# Recognition of a PaaI family thioesterase by a helical minibinder

The site on this PaaI family thioesterase, from a Dehalococcoidia bacterium, posed a problem of mixed chemistry. Its strands displayed valine and leucine side chains among charged ones, its loops offered backbone hydrogen-bonding groups, and its N-terminal helix added both aliphatic surface and positive charge. A partner covering such a site must bury nonpolar groups while compensating polar ones for the water they lose.

Target sequence: MSTRIMVLVSVSPETIARWQEAFRGTMMELVGFTIVSASKQLVLAEVPFKPELRQVTGLFHAGVLLTLADTAATTLANLHTPSSPEEFDPARFPLTVQLNANFIRNSETTRLVAESVPVHVGRRTIVVRTDVRDAGGRLLATVTNTLVPASDSGSNPTR

Starting minibinder, 84 residues: MKQLRSAAEILEERAERDPENAEIYREVAAEIWRFLDSGGSSPEWRRRAIAALERVIAEVEKQPPDDRYLYVYLEVALEALERL

Here is the predicted structure of the unmutated complex.
Amino acid sequence: MSTRIMVLVSVSPETIARWQEAFRGTMMELVGFTIVSASKQLVLAEVPFKPELRQVTGLFHAGVLLTLADTAATTLANLHTPSSPEEFDPARFPLTVQLNANFIRNSETTRLVAESVPVHVGRRTIVVRTDVRDAGGRLLATVTNTLVPASDSGSNPTR
Amino acid sequence: MKQLRSAAEILEERAERDPENAEIYREVAAEIWRFLDSGGSSPEWRRRAIAALERVIAEVEKQPPDDRYLYVYLEVALEALERL
Repeated sequence: MSTRIMVLVSVSPETIARWQEAFRGTMMELVGFTIVSASKQLVLAEVPFKPELRQVTGLFHAGVLLTLADTAATTLANLHTPSSPEEFDPARFPLTVQLNANFIRNSETTRLVAESVPVHVGRRTIVVRTDVRDAGGRLLATVTNTLVPASDSGSNPTR
Repeated sequence: MKQLRSAAEILEERAERDPENAEIYREVAAEIWRFLDSGGSSPEWRRRAIAALERVIAEVEKQPPDDRYLYVYLEVALEALERL
């Protein structure tokens, strides 16, 4: 499927803005996480650089890369649940049960960019691969999430 | 406006690593910054930024489809300008 077609089937900017409102007061707001584009085939998200996100060498802390990747992967996985994207319900988010990261390099950059794609979508598990790149396109990390869909019982910690 | 800043900054950083496309990337980023510097409300600067984005998107589409995220950033920025 061409990239142009993937953009055309994306979640509307208005729905993404509604999701962004739900990030207020969370770690997502703290790091500056924003969704650039979202569809069942691809979530593109970013974190702009700011000094508070540095580790001691002055580059992005590895935890920021993980926060970005995990949130982007969860966003993609949520689009594969029965809920409508307009029905933003954090209690129904799929839960990450395993996260594996390979940190390849770090670089000075104006932002981190996460590209999440589905690896497997089943009834019991969803597997997402996320590549984290700098603004110039250089690969910084690869991350794999295994998620389980939320049940109609309170498997999420905040219900 | 965030989408426009993101696209302009991406283009500038890509220009540092892609000498063949550096000129068009910087040129398009400059048109986006001109629009933003106008306060984001000038119809003339809006039209110029749209035309610049359309030009660079056409160039990116001619290349192998390996640079998916640059294309998405450019399309999202174009959509944002068209909605104004």

The binder met the site with helices 1 and 4. Each design introduced several replacements into the baseline, the best binder up to that point. All structures and effects described here came from computational prediction rather than measurement, and real binding may differ.

## The polar rim and the strand face

In design 1, the predicted effect of p.Glu9Asp/p.Glu61Lys/p.Arg83Ala on affinity was strongly detrimental. Binder Glu9 and Glu61 had formed salt bridges with target Arg111 and Arg4, respectively, while binder Arg83 had grazed target Pro13. No reliable complex emerged, so shortening one acid and reversing the charge of the other were only plausible causes.

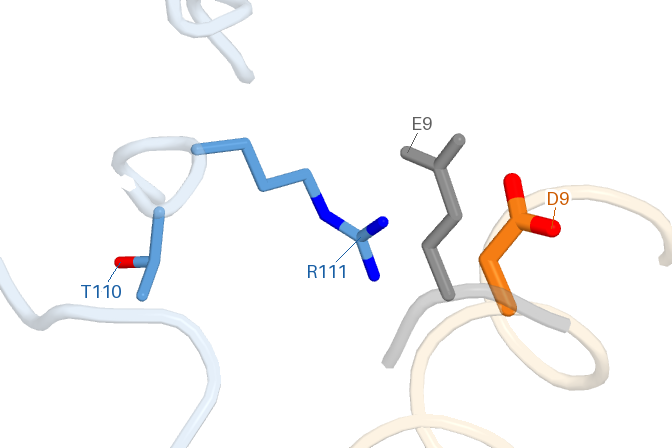
The p.Glu9Asp replacement is shown with the old side chain in gray, the new one in orange, and target Thr110 and Arg111 in blue. Dashes in these pictures mark polar contacts in a single prediction; some don't hold up in repeat predictions, and the text doesn't count them.

Judged against the baseline, design 2, p.Glu13Asp/p.Arg14Gln/p.Arg83His, conferred greatly diminished predicted binding. Binder Glu13 had hydrogen-bonded to target Thr109 and Thr110, and binder Arg14 to the target backbone at Ala135 and Gly136. Shorter side chains may have failed to reach these loops, although the variant could not be placed with confidence.

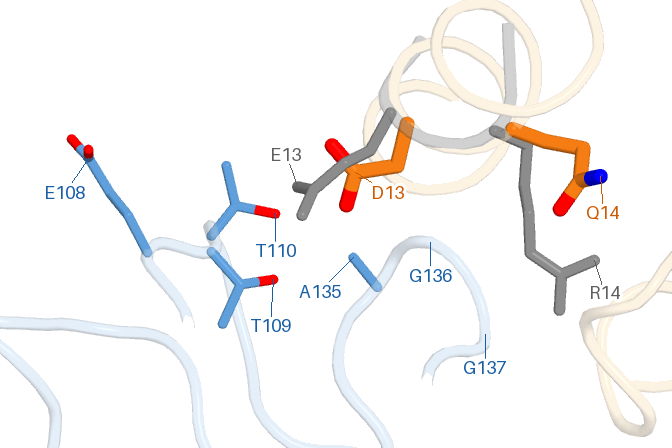
The p.Glu13Asp/p.Arg14Gln replacements are overlaid on the earlier pose, near target Thr109, Thr110, Ala135 and Gly136.

With p.Lys2Ala/p.Glu9Asp/p.Ile10Val in place, design 3 was expected to bind far more weakly than the baseline. Binder Lys2 had rested against target Thr34, and binder Glu9 and Ile10 against target Arg111. The new arrangement was uncertain. Asp9 had now appeared in two poorly performing binders, which made it a suspect without isolating its effect.

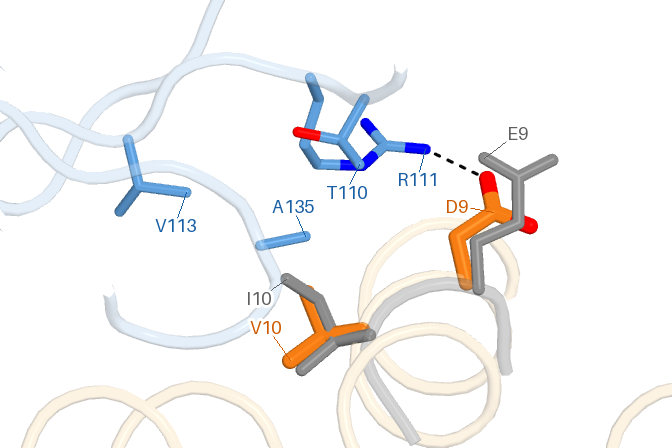
The p.Glu9Asp/p.Ile10Val replacements appear with target Thr110, Arg111, Val113 and Ala135.

In design 4, the computed effect of p.Tyr73Arg/p.Glu79Asn/p.Arg83Leu on affinity was severely detrimental. Binder Tyr73 had covered target Val36, Leu44 and Val113 while hydrogen-bonding to Glu46. Arginine could in principle pair with that acid but would probably suit the nonpolar surroundings poorly. No dependable structure was available to check this.

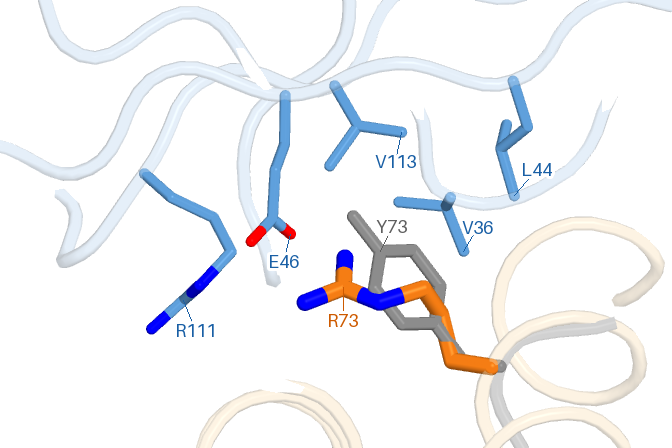
The p.Tyr73Arg replacement is superimposed on the earlier pose, among target Val36, Leu44, Glu46 and Val113.

Relative to the baseline, design 5, p.Lys2Tyr/p.Arg17Leu/p.Glu61Asp, conferred essentially no change in predicted binding and was not retained. Binder positions 17 and 61 lost their salt bridges to target Asp134 and Arg4. Possible compensation came from removing a positive charge near target Arg138, a hydrogen bond from binder Tyr2 to the target Ile35 backbone, and a new salt bridge from binder Glu13 to target Arg111.

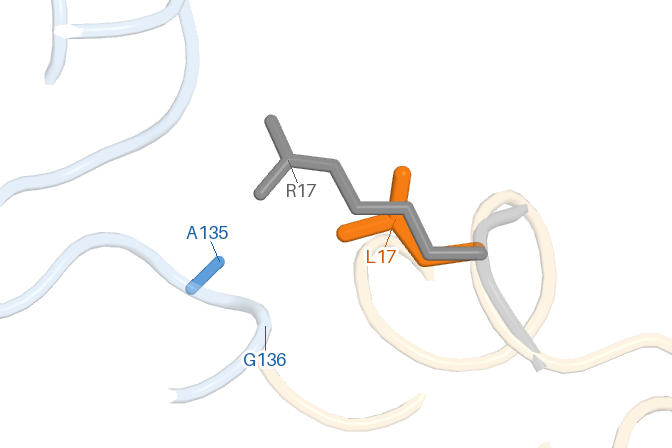
The p.Arg17Leu replacement is shown near target Ala135 and Gly136, with the old binder laid onto the new pose.

With p.Arg17Ala/p.Arg68Ala/p.Glu75Ala in place, design 6 had far weaker modelled binding than the baseline. The original side chains had paired with target Asp134, Glu115 and Arg4, respectively. Alanine offers neither their charge nor their packing surface, which may explain why no convincing bound arrangement was found.

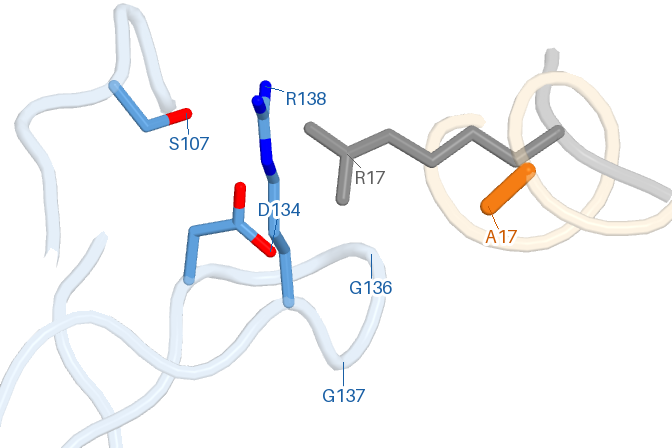
The p.Arg17Ala replacement appears with target Ser107, Asp134, Gly136 and Arg138.

## The target's N-terminal helix and the surface around its Arg111

In design 7, the predicted effect of p.Tyr71Met/p.Val72Ile/p.Glu75Val on affinity was beneficial, and it became the baseline. Binder Met71 kept contact with target Thr3, while binder Ile72 reached target Leu42 as well as Leu44. The hydrogen bond and salt bridge from the old tyrosine and glutamate to target Arg4 disappeared, and binder Val75 instead lay against target Arg4 and Val7. Collectively, nonpolar packing seemed to outweigh the lost polar bonds.

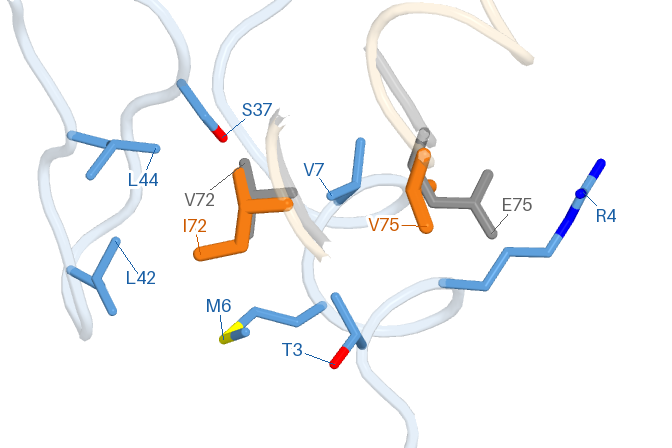
The p.Val72Ile/p.Glu75Val replacements are shown with target Arg4, Val7, Leu42 and Leu44.

Against this new baseline, design 8, p.Ile10Phe/p.Arg14Gln/p.Glu82Asp, conferred sharply diminished computed binding. Despite its size, binder Phe10 only brushed target Arg111, where isoleucine had packed. Binder Gln14 lost the arginine's hold on target Ala135 and Gly136, and binder position 82 made no lasting contact in either form. A poorer fit along helix 1 was the likeliest explanation.

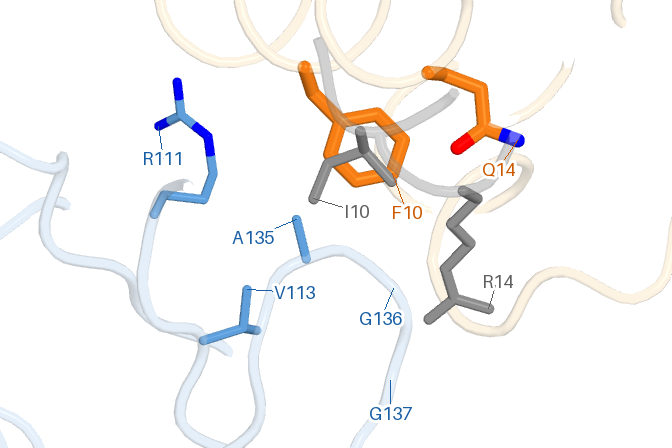
The p.Ile10Phe/p.Arg14Gln replacements appear with target Arg111, Ala135 and Gly136.

With p.Ile10Phe/p.Ile72Phe/p.Glu79Pro in place, design 9 was predicted to bind far more weakly than the baseline. Binder Ile72 had fitted against target Leu42 and Leu44, where a rigid ring may have been too bulky. Proline could also have disturbed helix 4, and binder Phe10 remained suspect. Without a trustworthy complex, these explanations stayed tentative.

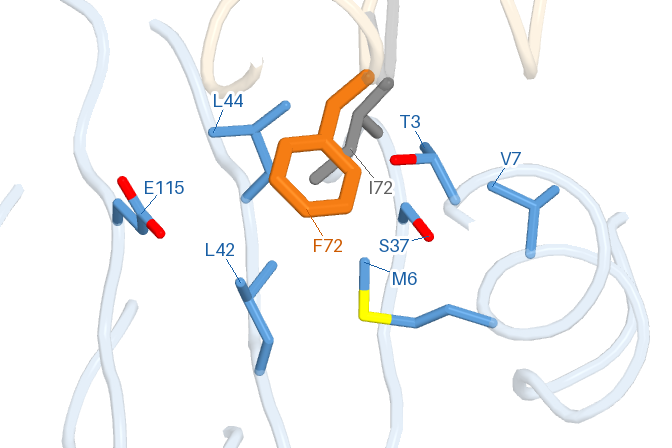
The p.Ile72Phe replacement is overlaid on the earlier pose, beside target Met6, Val7, Leu42 and Leu44.

In design 10, the expected effect of p.Ile10Gln/p.Met71Gln/p.Ile72Tyr on affinity was strongly detrimental. Nonpolar side chains that had met target Arg111 and Thr3 became amides, and binder position 72 again received a ring. The binding geometry was unresolved, but crowding and the cost of burying polar groups were reasonable inferences.

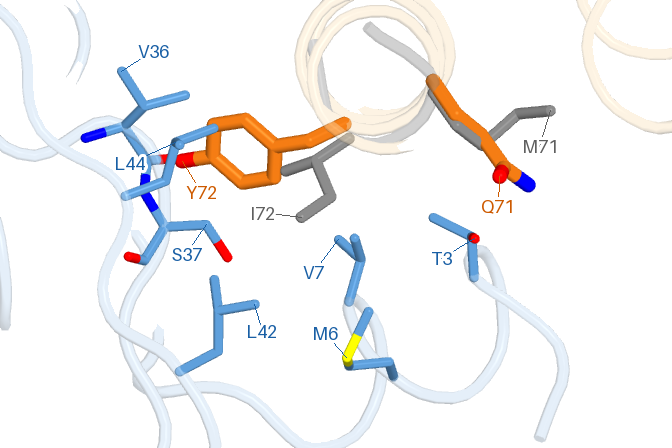
The p.Met71Gln/p.Ile72Tyr replacements are superimposed on the earlier pose, with target Thr3, Met6, Leu42 and Leu44.

Compared with the baseline, design 11, p.Ile72Val/p.Glu79Asp/p.Arg83Met, conferred greatly diminished modelled binding. Binder Val72 touched target Thr3 and Leu44 but no longer packed against Leu42. Binder position 79 shifted its glancing contact from target Arg4 and Leu8 to Val7, and binder Met83 did not retain the light touch on target Pro13. Losing isoleucine's extra carbon may have contributed.

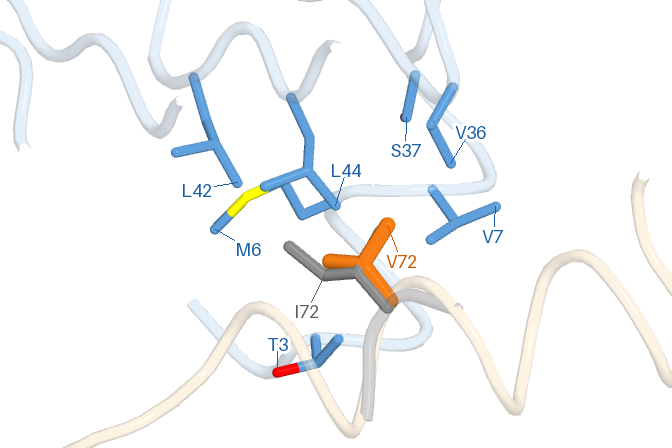
The p.Ile72Val replacement is shown with target Thr3, Leu42 and Leu44.

With p.Ile10Val/p.Met71Tyr/p.Glu79Gln in place, design 12 had far weaker predicted binding than the baseline. Binder Val10 still met target Arg111. The restored binder Tyr71 lay against target Thr3 and Arg4 without its original hydrogen bond, while binder Val75 lost contact with that arginine, suggesting competition for space. Binder Arg14 and Arg17 also lost hydrogen bonds to the target backbone.

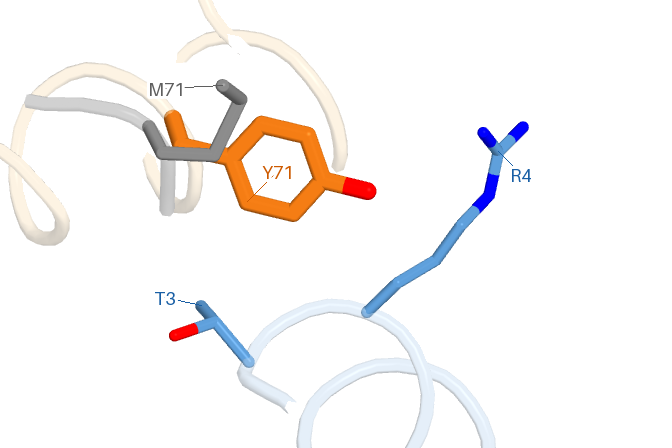
The p.Met71Tyr replacement appears beside target Thr3 and Arg4.

## The strand face and its bordering loops

In design 13, the computed effect of p.Gln3Leu/p.Ile10Val/p.Ala80Ile on affinity was beneficial, and all three replacements entered the baseline. Binder Leu3 settled against target Thr34 and Val36, where glutamine had made no persistent contact. Binder Val10 only skimmed the target, and binder Ile80 had no steady contact with it. The leucine's added packing was thus the most visible candidate, though it was never tested alone.

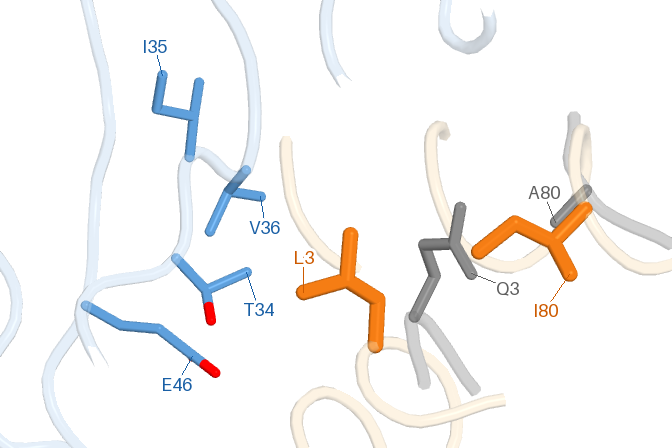
The p.Gln3Leu/p.Ala80Ile replacements are shown with target Thr34, Ile35, Val36 and Glu46.

Judged against that baseline, design 14, p.Asp66Glu/p.Asp67Tyr/p.Leu84Met, conferred greatly improved predicted binding and was carried forward. Binder Glu66 gained a light touch on target Arg133, binder position 67 moved its marginal contact from target Gly137 to Gly136, and binder position 84 stayed out of steady contact. Elsewhere, binder Ile72 gained packing against target Met6, while binder Tyr69 lost a hydrogen bond to the target Asp134 backbone. These modest shifts did not explain so large a gain.

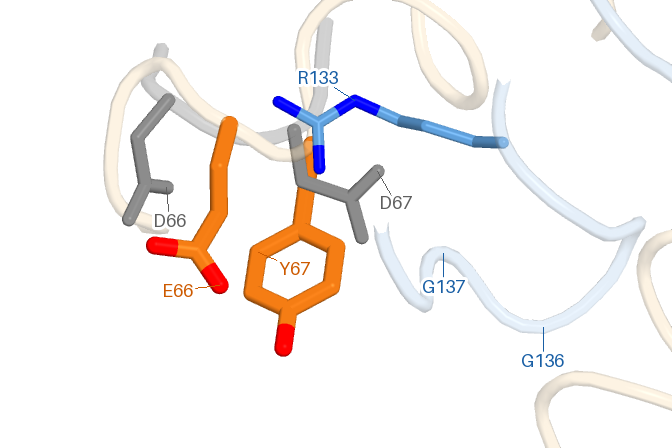
The p.Asp66Glu/p.Asp67Tyr replacements appear with target Arg133, Gly136 and Gly137.

With p.Arg14Lys/p.Glu66Gln/p.Tyr69Leu in place, design 15 was expected to bind far more weakly than the baseline. Binder Tyr69 had spanned target Leu44 and Val113 and hydrogen-bonded to the backbone of Ala135 and Gly137. Leucine met only target Val113 and Arg133, and the loss of tyrosine's reach and hydroxyl probably mattered. Binder Lys14 also kept the hydrogen bond to target Gly136 without the accompanying packing, and binder Gln66 lost touch with the target.

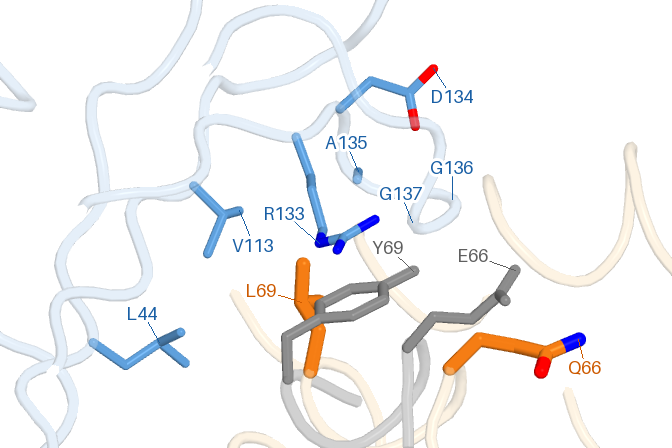
The p.Glu66Gln/p.Tyr69Leu replacements are shown with target Leu44, Val113, Arg133, Ala135 and Gly137.

In design 16, the modelled effect of p.Arg14Ala/p.Arg17Gln/p.Tyr73Phe on affinity was severely detrimental. Binder Phe73 preserved the ring's packing but lacked the hydrogen bond to target Glu46. Binder Ala14 released target Gly136, and binder Gln17 lost the arginine's bonds to target Ser107 and Asp134. Aromatic packing apparently could not make up for these combined losses.

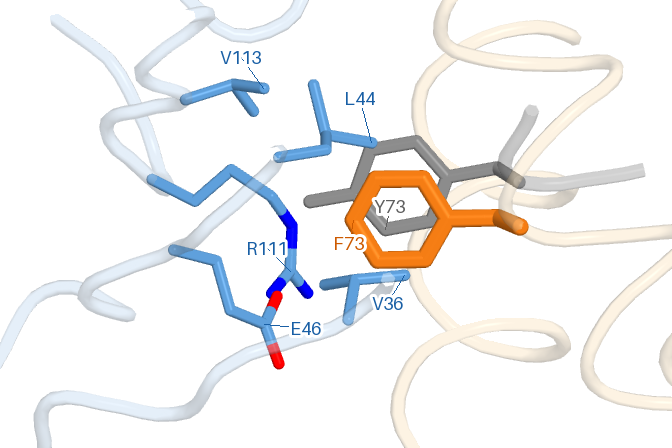
The p.Tyr73Phe replacement appears among target Val36, Leu44, Glu46 and Val113.

Relative to the baseline, design 17, p.Arg17Asp/p.Arg68Ser/p.Ile72Val, conferred diminished predicted binding. Binder Asp17 paired with target Arg138 but faced the like charge of Asp134, reversing the arginine's situation. Binder Ser68 hydrogen-bonded to target Glu115 in place of a salt bridge. Neither it nor binder Val72 packed against target Leu42, and the valine also missed target Met6. The substitute polar bonds may have softened the loss of packing.

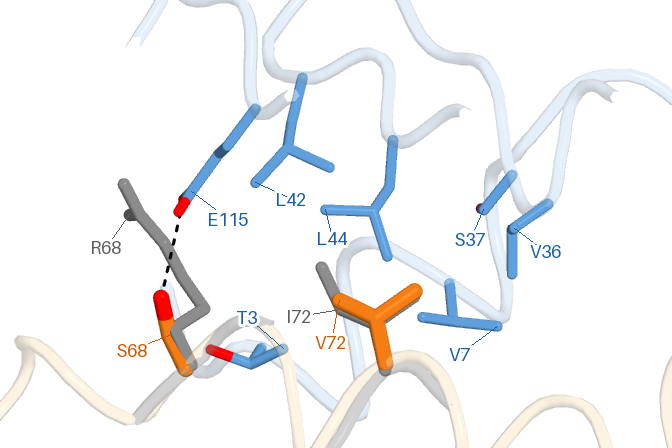
The p.Arg68Ser/p.Ile72Val replacements are shown with target Val7, Leu42, Leu44 and Glu115.

## The interface as a whole

Design 14 was the best overall, with a confidently modelled interface and far better predicted binding than the starting binder. It combined the replacements of designs 7, 13 and 14.

Final sequence: MKLLRSAAEVLEERAERDPENAEIYREVAAEIWRFLDSGGSSPEWRRRAIAALERVIAEVEKQPPEYRYLMIYLVVALEILERM

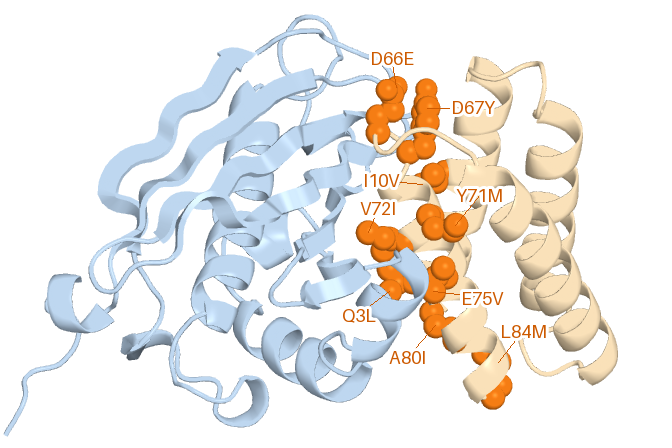
The final complex is shown with the target in pale blue, the binder in pale orange, and side chains that differ from the start as orange spheres.

The predictions favored tyrosines at binder positions 69 and 73, whose rings covered the nonpolar strand face while they hydrogen-bonded to the target's loop backbone and Glu46. Toward the target's N-terminal helix, they favored nonaromatic, hydrophobic side chains, represented jointly by binder Met71, Ile72 and Val75. Binder Leu3 extended the packing to target Val36. Binder Glu66, Tyr67 and Met84 were favored as a group, for reasons the contacts left unclear.

At the rim, the preferred binder kept long polar side chains: Glu9 and Glu13 toward the target segment from Thr109 to Arg111, Arg14 toward target Gly136, and Arg68 toward target Glu115. Not every salt bridge was indispensable, since those at binder positions 17 and 61 were once lost without a net predicted penalty.

The binder changes to avoid were shortened acids at 9 and 13, phenylalanine at 10, departures from Arg14, Tyr69 or Tyr73, and exchange of Ile72 for either valine or an aromatic residue. Because replacements always came in groups, each of these preferences remained an inference from predicted binding.